Biochemist: The target is the bacterial UPF0235 protein ENJ84_07720: MEKHYEWIGNDLVLKIRTVPRASRDHVGQLVGDRIKIHITAPPVEGKANKYLRKFLSKQFKVAPSNITLLSGETHRDKRLKIPAPQKIPEPFFIQKHH

The starting binder is a nanobody, numbered sequentially along its chain: QVQLQESGGGLVQAGGSLRLSCAASGTILSINPMGWYRQAPGKERELVAGILNPRSTDYADSVKGRFTISRDNAKNTVYLQMNSLKPEDTAVYYCAVYAPDPGDDGEGKMYWGQGTQVTVSS

Here is the predicted structure of the unmutated complex.
Amino acid sequence: MEKHYEWIGNDLVLKIRTVPRASRDHVGQLVGDRIKIHITAPPVEGKANKYLRKFLSKQFKVAPSNITLLSGETHRDKRLKIPAPQKIPEPFFIQKHH
Amino acid sequence: QVQLQESGGGLVQAGGSLRLSCAASGTILSINPMGWYRQAPGKERELVAGILNPRSTDYADSVKGRFTISRDNAKNTVYLQMNSLKPEDTAVYYCAVYAPDPGDDGEGKMYWGQGTQVTVSS
Repeated sequence: MEKHYEWIGNDLVLKIRTVPRASRDHVGQLVGDRIKIHITAPPVEGKANKYLRKFLSKQFKVAPSNITLLSGETHRDKRLKIPAPQKIPEPFFIQKHH
Repeated sequence: QVQLQESGGGLVQAGGSLRLSCAASGTILSINPMGWYRQAPGKERELVAGILNPRSTDYADSVKGRFTISRDNAKNTVYLQMNSLKPEDTAVYYCAVYAPDPGDDGEGKMYWGQGTQVTVSS
């Protein structure tokens, strides 16, 4: 079974699908091994990554600059690393790391 | 609107088994993530088991191999079979689902049951 998340040490790696032009930033549904993240960013090249980092920063309580885009710079399907998150929001359905 | 009602909690000796049920009312799709959380006194609520999509289940390390989550879509019910129970499993168990809020453009909401107490005596 493929999951939308993985722990590598204390770092959380997320597999997401971005959905731009949302009315509000929010967590969407799981699609295969990815969680949809709806963002208010317009579908303009370069904007989605900034909005995504801002959203995830607030959700996991980690500075936006510490969130690393591992893959998917210009693709809706992205992998991100969130170092030592201070919060695991319940809608993500992520098992906490010890 | 979704409403959840848990049942099946109770007092059991260590090594015993319980089966929790969570009946859901309202519109829930098989792709909406559902799960069981638990909260012991003085501790944070933790996710113990989830059905993330029709073919994807996930478990906390502390319960893996002992607990099994399942879903009956015809009854809108999710179950947690808890075997080989330990005193450390003592907690209030909550059913939860992440499902669309009515009248919203697909934004989801966490819906929670009222909880059912599980007490495991040594």

Where does it sit?

Structural biologist: It covers the target's strand from H26 to V31, the loop around R24, and the stretch from E90 to K96, using its CDR loops and framework. All structures and binding effects here are computed, not measured.

Biochemist: The first variant has P100→L and E107→P in CDR3. P100 grazes target Q29, while E107 forms a salt bridge with target R24 and contacts H26.

Structural biologist: Predicted affinity rises, making this the parent sequence. L100 packs against target G28 and Q29, and P107 against R24 and H26. The added packing may outweigh the lost salt bridge, though neither mutation can be credited alone.

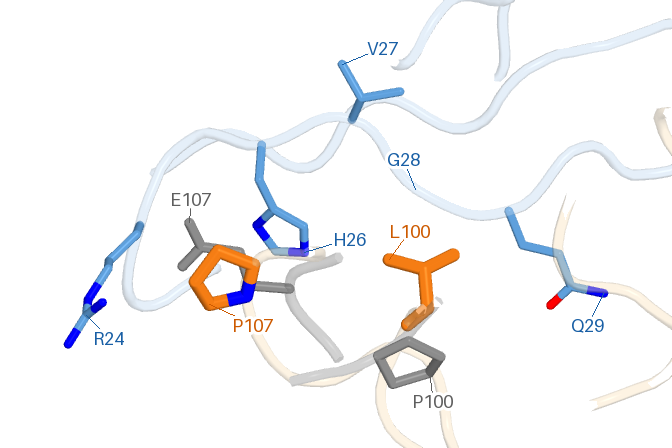
P100→L and E107→P near target R24, H26, G28 and Q29, with old side chains gray, new ones orange and target residues blue. Dashes in these pictures mark polar contacts in a single prediction; the discussion ignores those that don't recur across predictions.

Biochemist: What about Y98→D in CDR3? The tyrosine hydrogen-bonds to the backbone of target V27 and lies against V27, P91 and F93.

Structural biologist: The modelled interface deteriorates sharply, with no reliable placement of the nanobody. A short, charged side chain probably cannot replace a ring on this nonpolar patch.

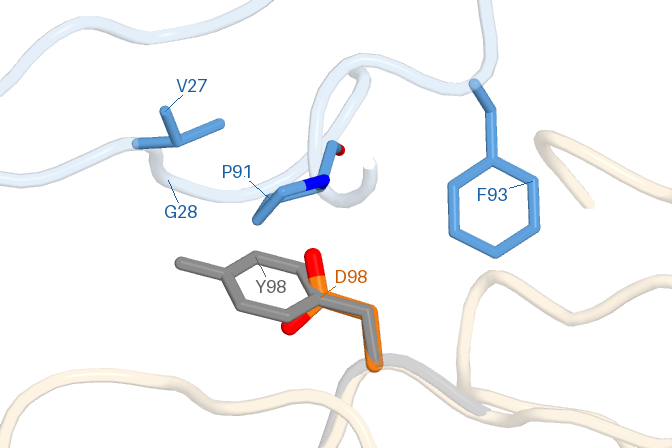
Y98→D overlaid on the parent's pose, with target V27, P91 and F93.

Biochemist: In CDR2, L52 rests on target L30 and F93, and R55 brushes M1. What do L52→F and R55→G do?

Structural biologist: Predicted affinity holds about level, so the parent sequence stays. F52 keeps both partners, suggesting room for a ring, while G55 makes no lasting contact. Binder L100 and D104 lose some contacts at no evident net cost.

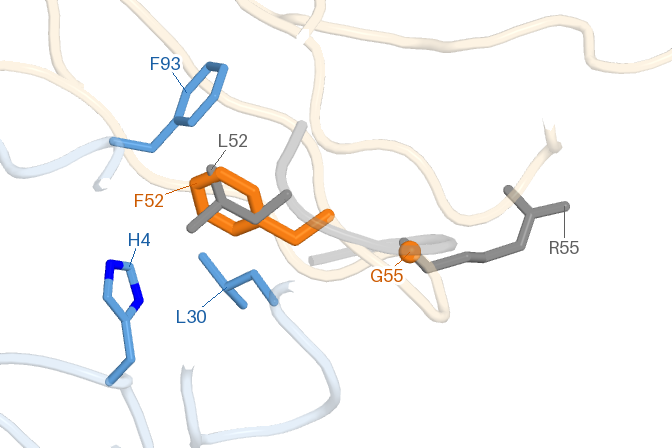
L52→F and R55→G with target H4, L30 and F93.

Biochemist: And Y59→F, at a CDR2 position that just reaches target Q95?

Structural biologist: The modelled interface is essentially unchanged. F59 is equally peripheral, so the hydroxyl seems to add little.

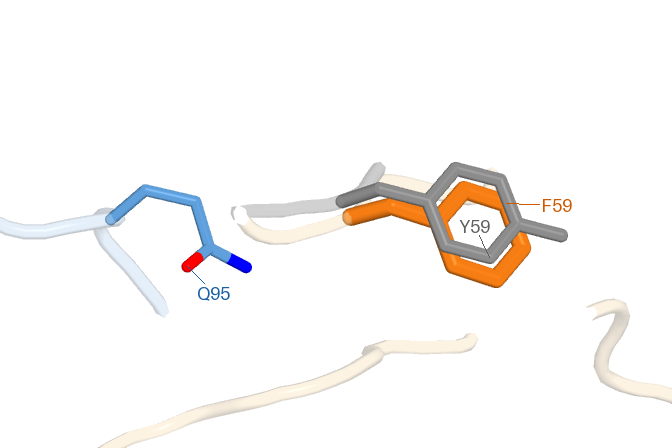
Y59→F beside target Q95.

Biochemist: CDR1's P33 sits against target F93. How does P33→R fare?

Structural biologist: It is expected to be a stronger binder and becomes the parent sequence. R33 packs on target L30 and F93 and hydrogen-bonds to the backbone of G28 and P91. Arginine likely suits this spot because its long stem covers nonpolar surface while its tip donates to carbonyl oxygens. Binder N32 also engages target Q29 and L30, as I31 leaves Q29.

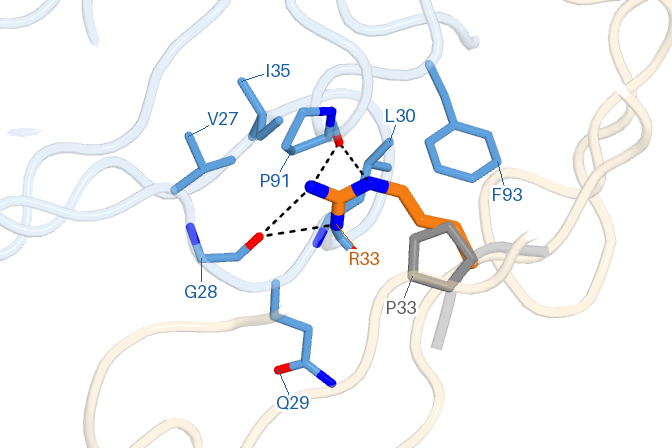
P33→R among target G28, L30, P91 and F93.

Biochemist: Next, R33→F replaces that arginine, and D104→F replaces a CDR3 aspartate that pairs with target K36 and hydrogen-bonds to H38.

Structural biologist: Together they are predicted to impair binding severely, and no dependable pose emerges. Phenylalanine can supply neither residue's polar bonds, so either mutation could be responsible.

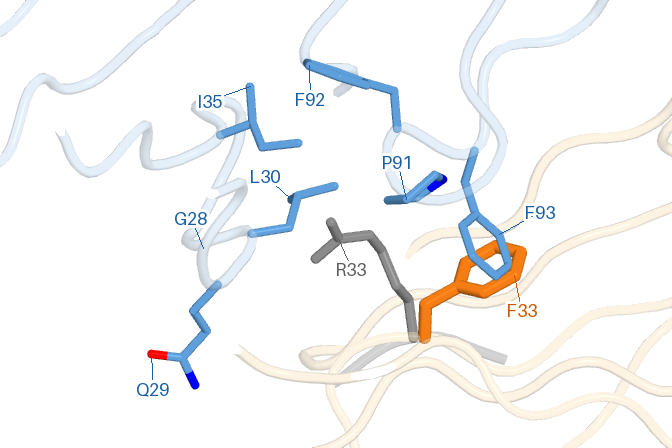
R33→F overlaid on the parent's pose, with target G28, L30, P91 and F93.

Biochemist: What of S56→N with D58→L in CDR2? S56 skims target E2. D58 has a salt bridge to target K3, a hydrogen bond to Y5 and packing on Q95.

Structural biologist: Predicted affinity falls. N56 gains hydrogen bonds to the backbone of target E2 and G32, but L58 only grazes the aspartate's partners. Losing the charge pair and the Y5 bond is the likelier cause.

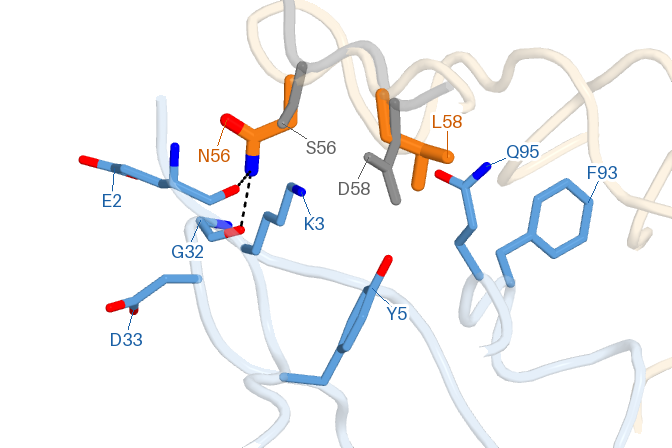
S56→N and D58→L near target E2, K3, Y5, G32 and Q95.

Biochemist: Suppose that lightly touching serine changes alone, as S56→L?

Structural biologist: Expected binding barely moves, although L56 packs against target M1 and G32. The position looks tolerant, which adds to the suspicion that the previous loss came from position 58.

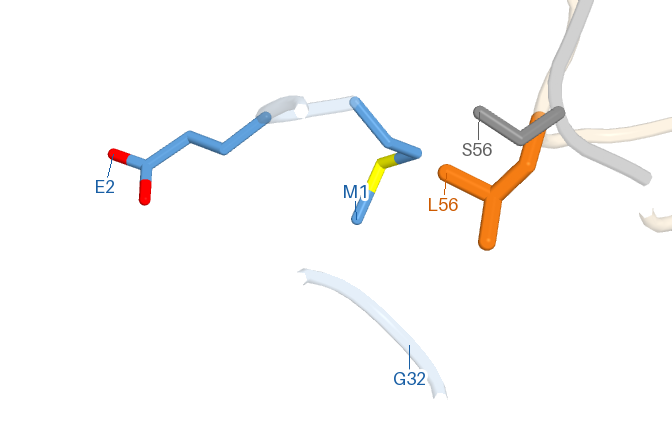
S56→L with target M1, E2 and G32.

Biochemist: Now R33→D and L100→H. R33 links target G28 and P91, and L100 lies on G28 and Q29.

Structural biologist: This is expected to be a far weaker binder, and its position on the target is uncertain. Aspartate is short and would offer negative charge to carbonyls that favor donors. That is a plausible cause, though the histidine may contribute.

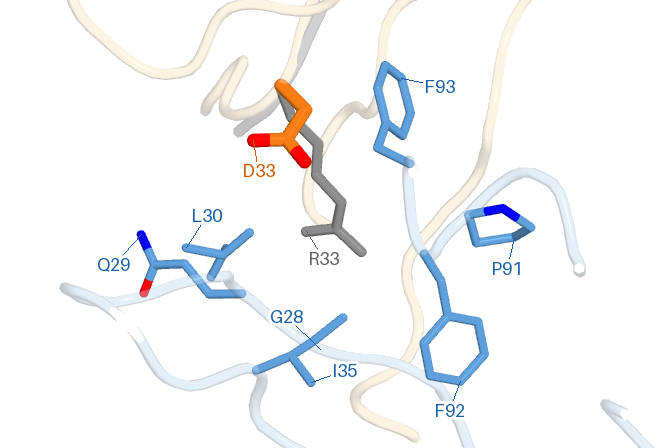
R33→D overlaid on the parent's pose, with target G28, L30, P91 and F93.

Biochemist: How about L52→Y with M110→Y? L52 contacts target L30 and F93, while CDR3's M110 spans E90, P91 and F93.

Structural biologist: The modelled interface deteriorates badly. Y52 keeps its packing and adds a hydrogen bond to target G32's backbone, but Y110 retains only P91. Binder R45 trades its salt bridge with target E90 for a backbone hydrogen bond to K96. Since a ring was tolerated at 52, I suspect tyrosine fits poorly where flexible methionine lay.

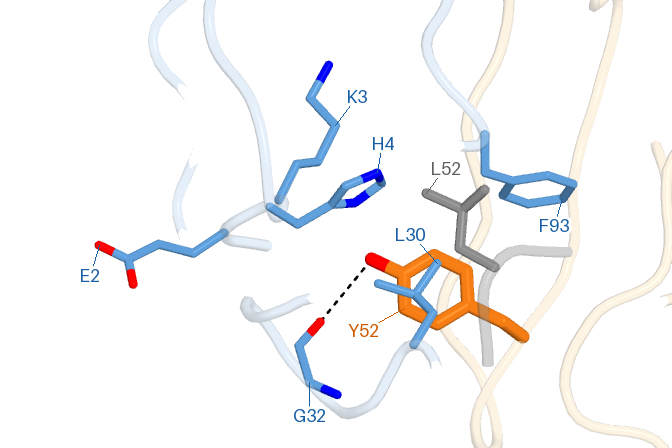
L52→Y near target L30, G32 and F93.

Biochemist: D105 in CDR3 has no persistent target contact. What happens with D105→F?

Structural biologist: There is no appreciable change in predicted affinity. The ring merely brushes target H26, apparently too little to matter.

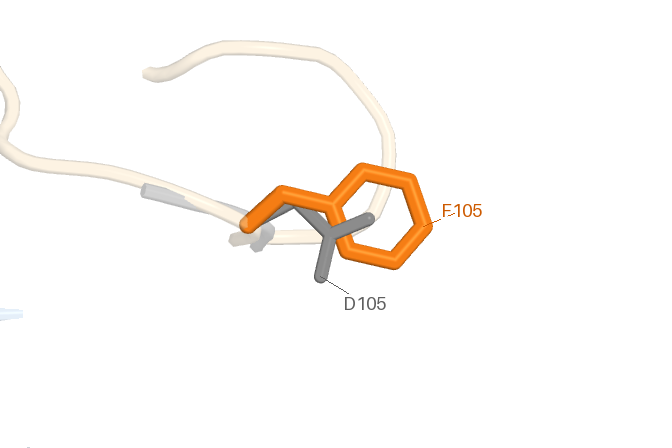
D105→F, with no target residue close enough to be drawn.

Biochemist: Then Y98→I and L100→S? Y98 contacts target V27 and P91, and L100 covers G28 and Q29.

Structural biologist: The pair is predicted to impair binding. I98 packs on target P91 and F93 but loses the V27 backbone bond, while S100 swaps packing for a hydrogen bond to Q29. Binder D105 gains a salt bridge with target K36. Isoleucine may preserve only tyrosine's nonpolar role, though the serine could share the blame.

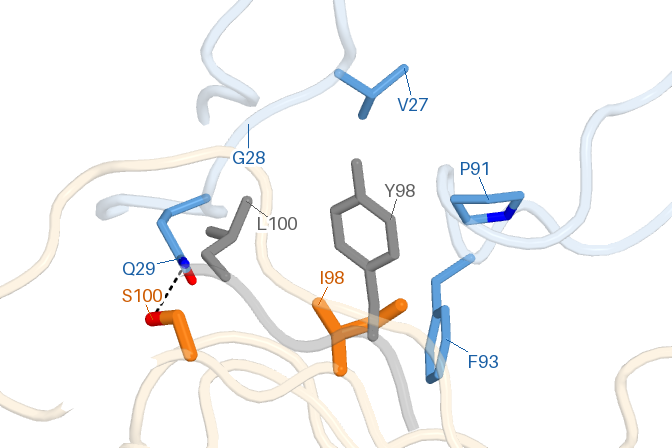
Y98→I and L100→S with target V27, G28, Q29, P91 and F93.

Biochemist: Consider M34→T and P107→Y. CDR1's M34 hardly reaches target F93, and P107 leans on R24 and H26.

Structural biologist: The modelled interface improves, and both mutations enter the parent sequence. Y107 packs against target R24, H26 and H38 and hydrogen-bonds to S23's backbone. Binder Y98 and G108 also gain hydrogen bonds to target H26. T34 remains marginal, so the tyrosine's reach is the more plausible explanation, though it is not isolated.

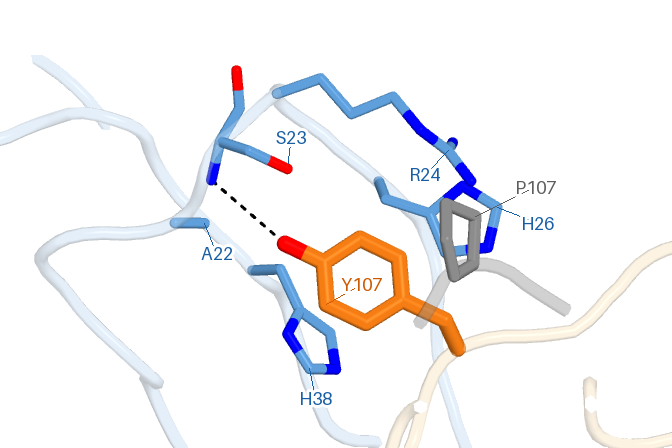
P107→Y near target S23, R24, H26 and H38, with the old binder overlaid on the new pose.

Biochemist: What if R33→P and Y107→P replace the arginine bonded to target G28 and P91 and the tyrosine bonded to S23?

Structural biologist: Predicted affinity falls steeply. P33 still packs on target L30 and F93, and P107 on R24, but those hydrogen bonds vanish. Binder N32 also lets go of target Q29 and L30. Proline cannot donate hydrogen bonds, which probably matters despite small CDR3 gains elsewhere.

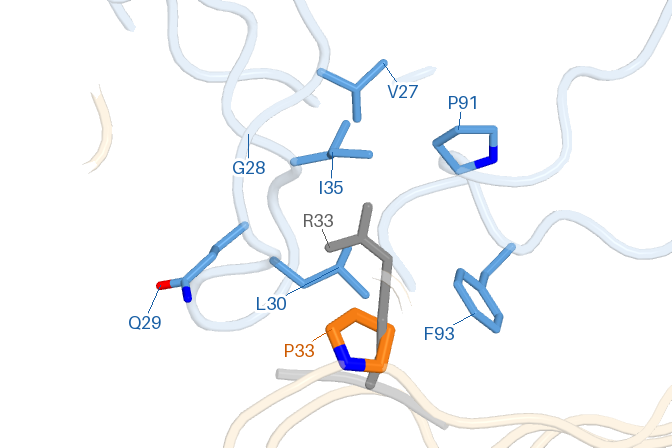
R33→P among target G28, L30, P91 and F93.

Biochemist: And R33→P with N53→T? CDR2's N53 only skirts target L30, V31 and G32.

Structural biologist: A much weaker binder is expected here too. T53 stays peripheral, while the arginine's hydrogen bonds and binder N32's contacts disappear again. With Y107 retained, this points to position 33.

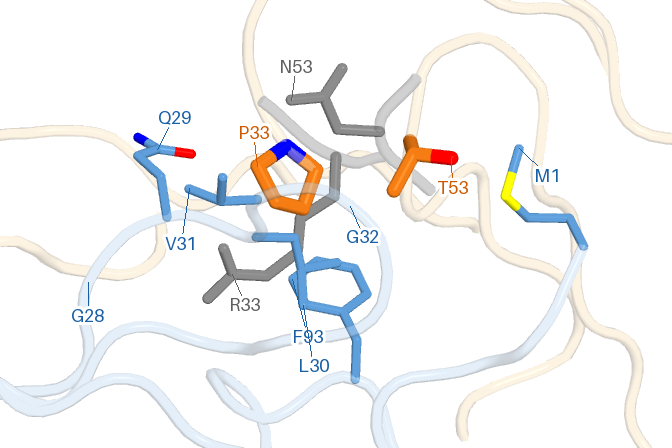
R33→P and N53→T near target G28, L30, G32, P91 and F93.

Biochemist: In CDR3, L100 packs on target Q29, and G106's backbone hydrogen-bonds to Q29 and H38. What do L100→Y and G106→S give?

Structural biologist: The modelled interface deteriorates. Y100 still lies against Q29, but S106 exchanges glycine's bonds for a backbone bond to target H26. The loop may depend on glycine's flexibility, although the bulkier Y100 could also matter.

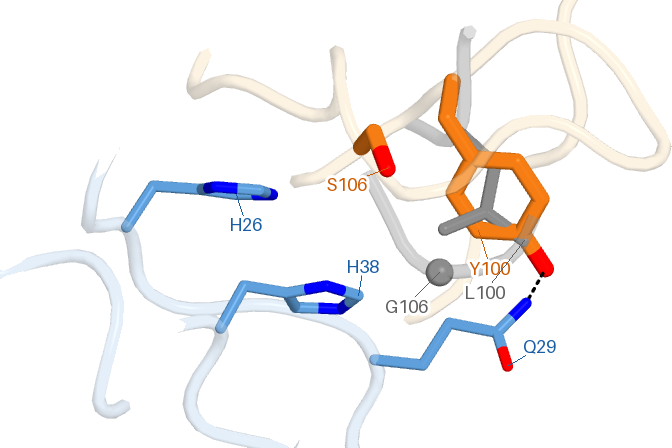
L100→Y and G106→S with target H26, Q29 and H38, the old binder overlaid on the new pose.

Biochemist: What about L100→N and Y107→S, replacing the leucine on target Q29 and the tyrosine that reaches S23, R24, H26 and H38?

Structural biologist: Predicted affinity is about the same. N100 packs on and hydrogen-bonds to target Q29, while S107 bonds to H26 and, through its backbone, to Q29. These polar contacts may offset the lost ring and the bonds to target H26 that binder Y98 and G108 give up.

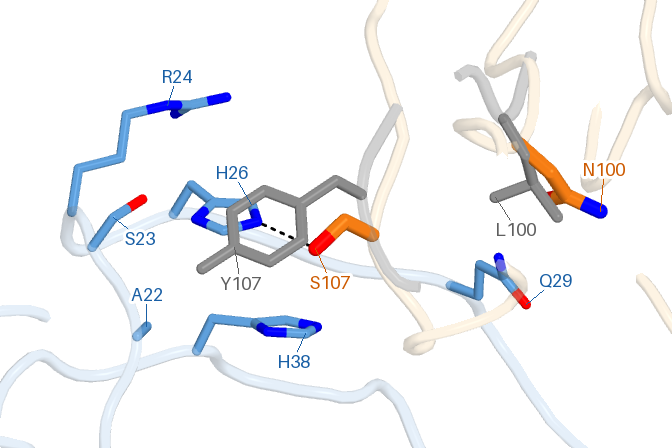
L100→N and Y107→S near target S23, R24, H26, Q29 and H38.

Biochemist: Which design is best overall?

Structural biologist: The parent sequence carrying P33→R, M34→T, P100→L and E107→Y. It has a confidently modelled interface and is expected to be a far stronger binder than the start: QVQLQESGGGLVQAGGSLRLSCAASGTILSINRTGWYRQAPGKERELVAGILNPRSTDYADSVKGRFTISRDNAKNTVYLQMNSLKPEDTAVYYCAVYALDPGDDGYGKMYWGQGTQVTVSS

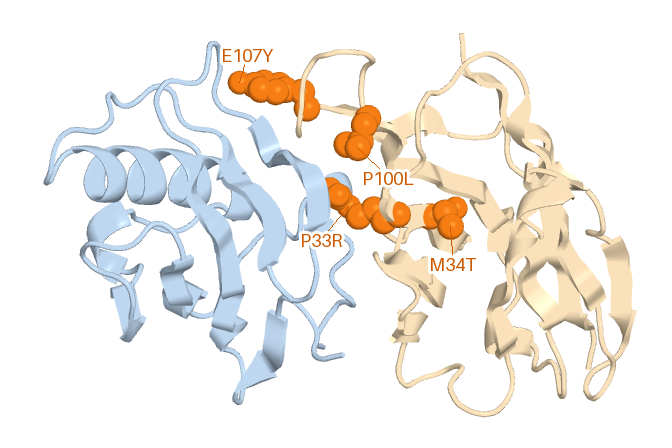
The final complex, target pale blue and binder pale orange, with side chains that differ from the start as orange spheres.

Biochemist: So what does this target want?

Structural biologist: The predictions favor side chains that cover the nonpolar surface around target L30, P91 and F93 while hydrogen-bonding to nearby backbone. Binder R33 and Y98 do this, and their single mutations give the clearest evidence. Paired mutations suggest keeping an acid at 58 for target K3, flexible methionine at 110 and glycine at 106, with leucine or phenylalanine at 52. Framework E44 and R45, never mutated, supply salt bridges to target K96 and E90.

Binder positions 100 and 107 accept either leucine with tyrosine or asparagine with serine against target H26 and Q29, while the mutations tried alone at 56, 59 and 105 change little. The predictions argue against aspartate at 98 and proline at 33, and less directly against aspartate or phenylalanine at 33, leucine at 58 and tyrosine at 110.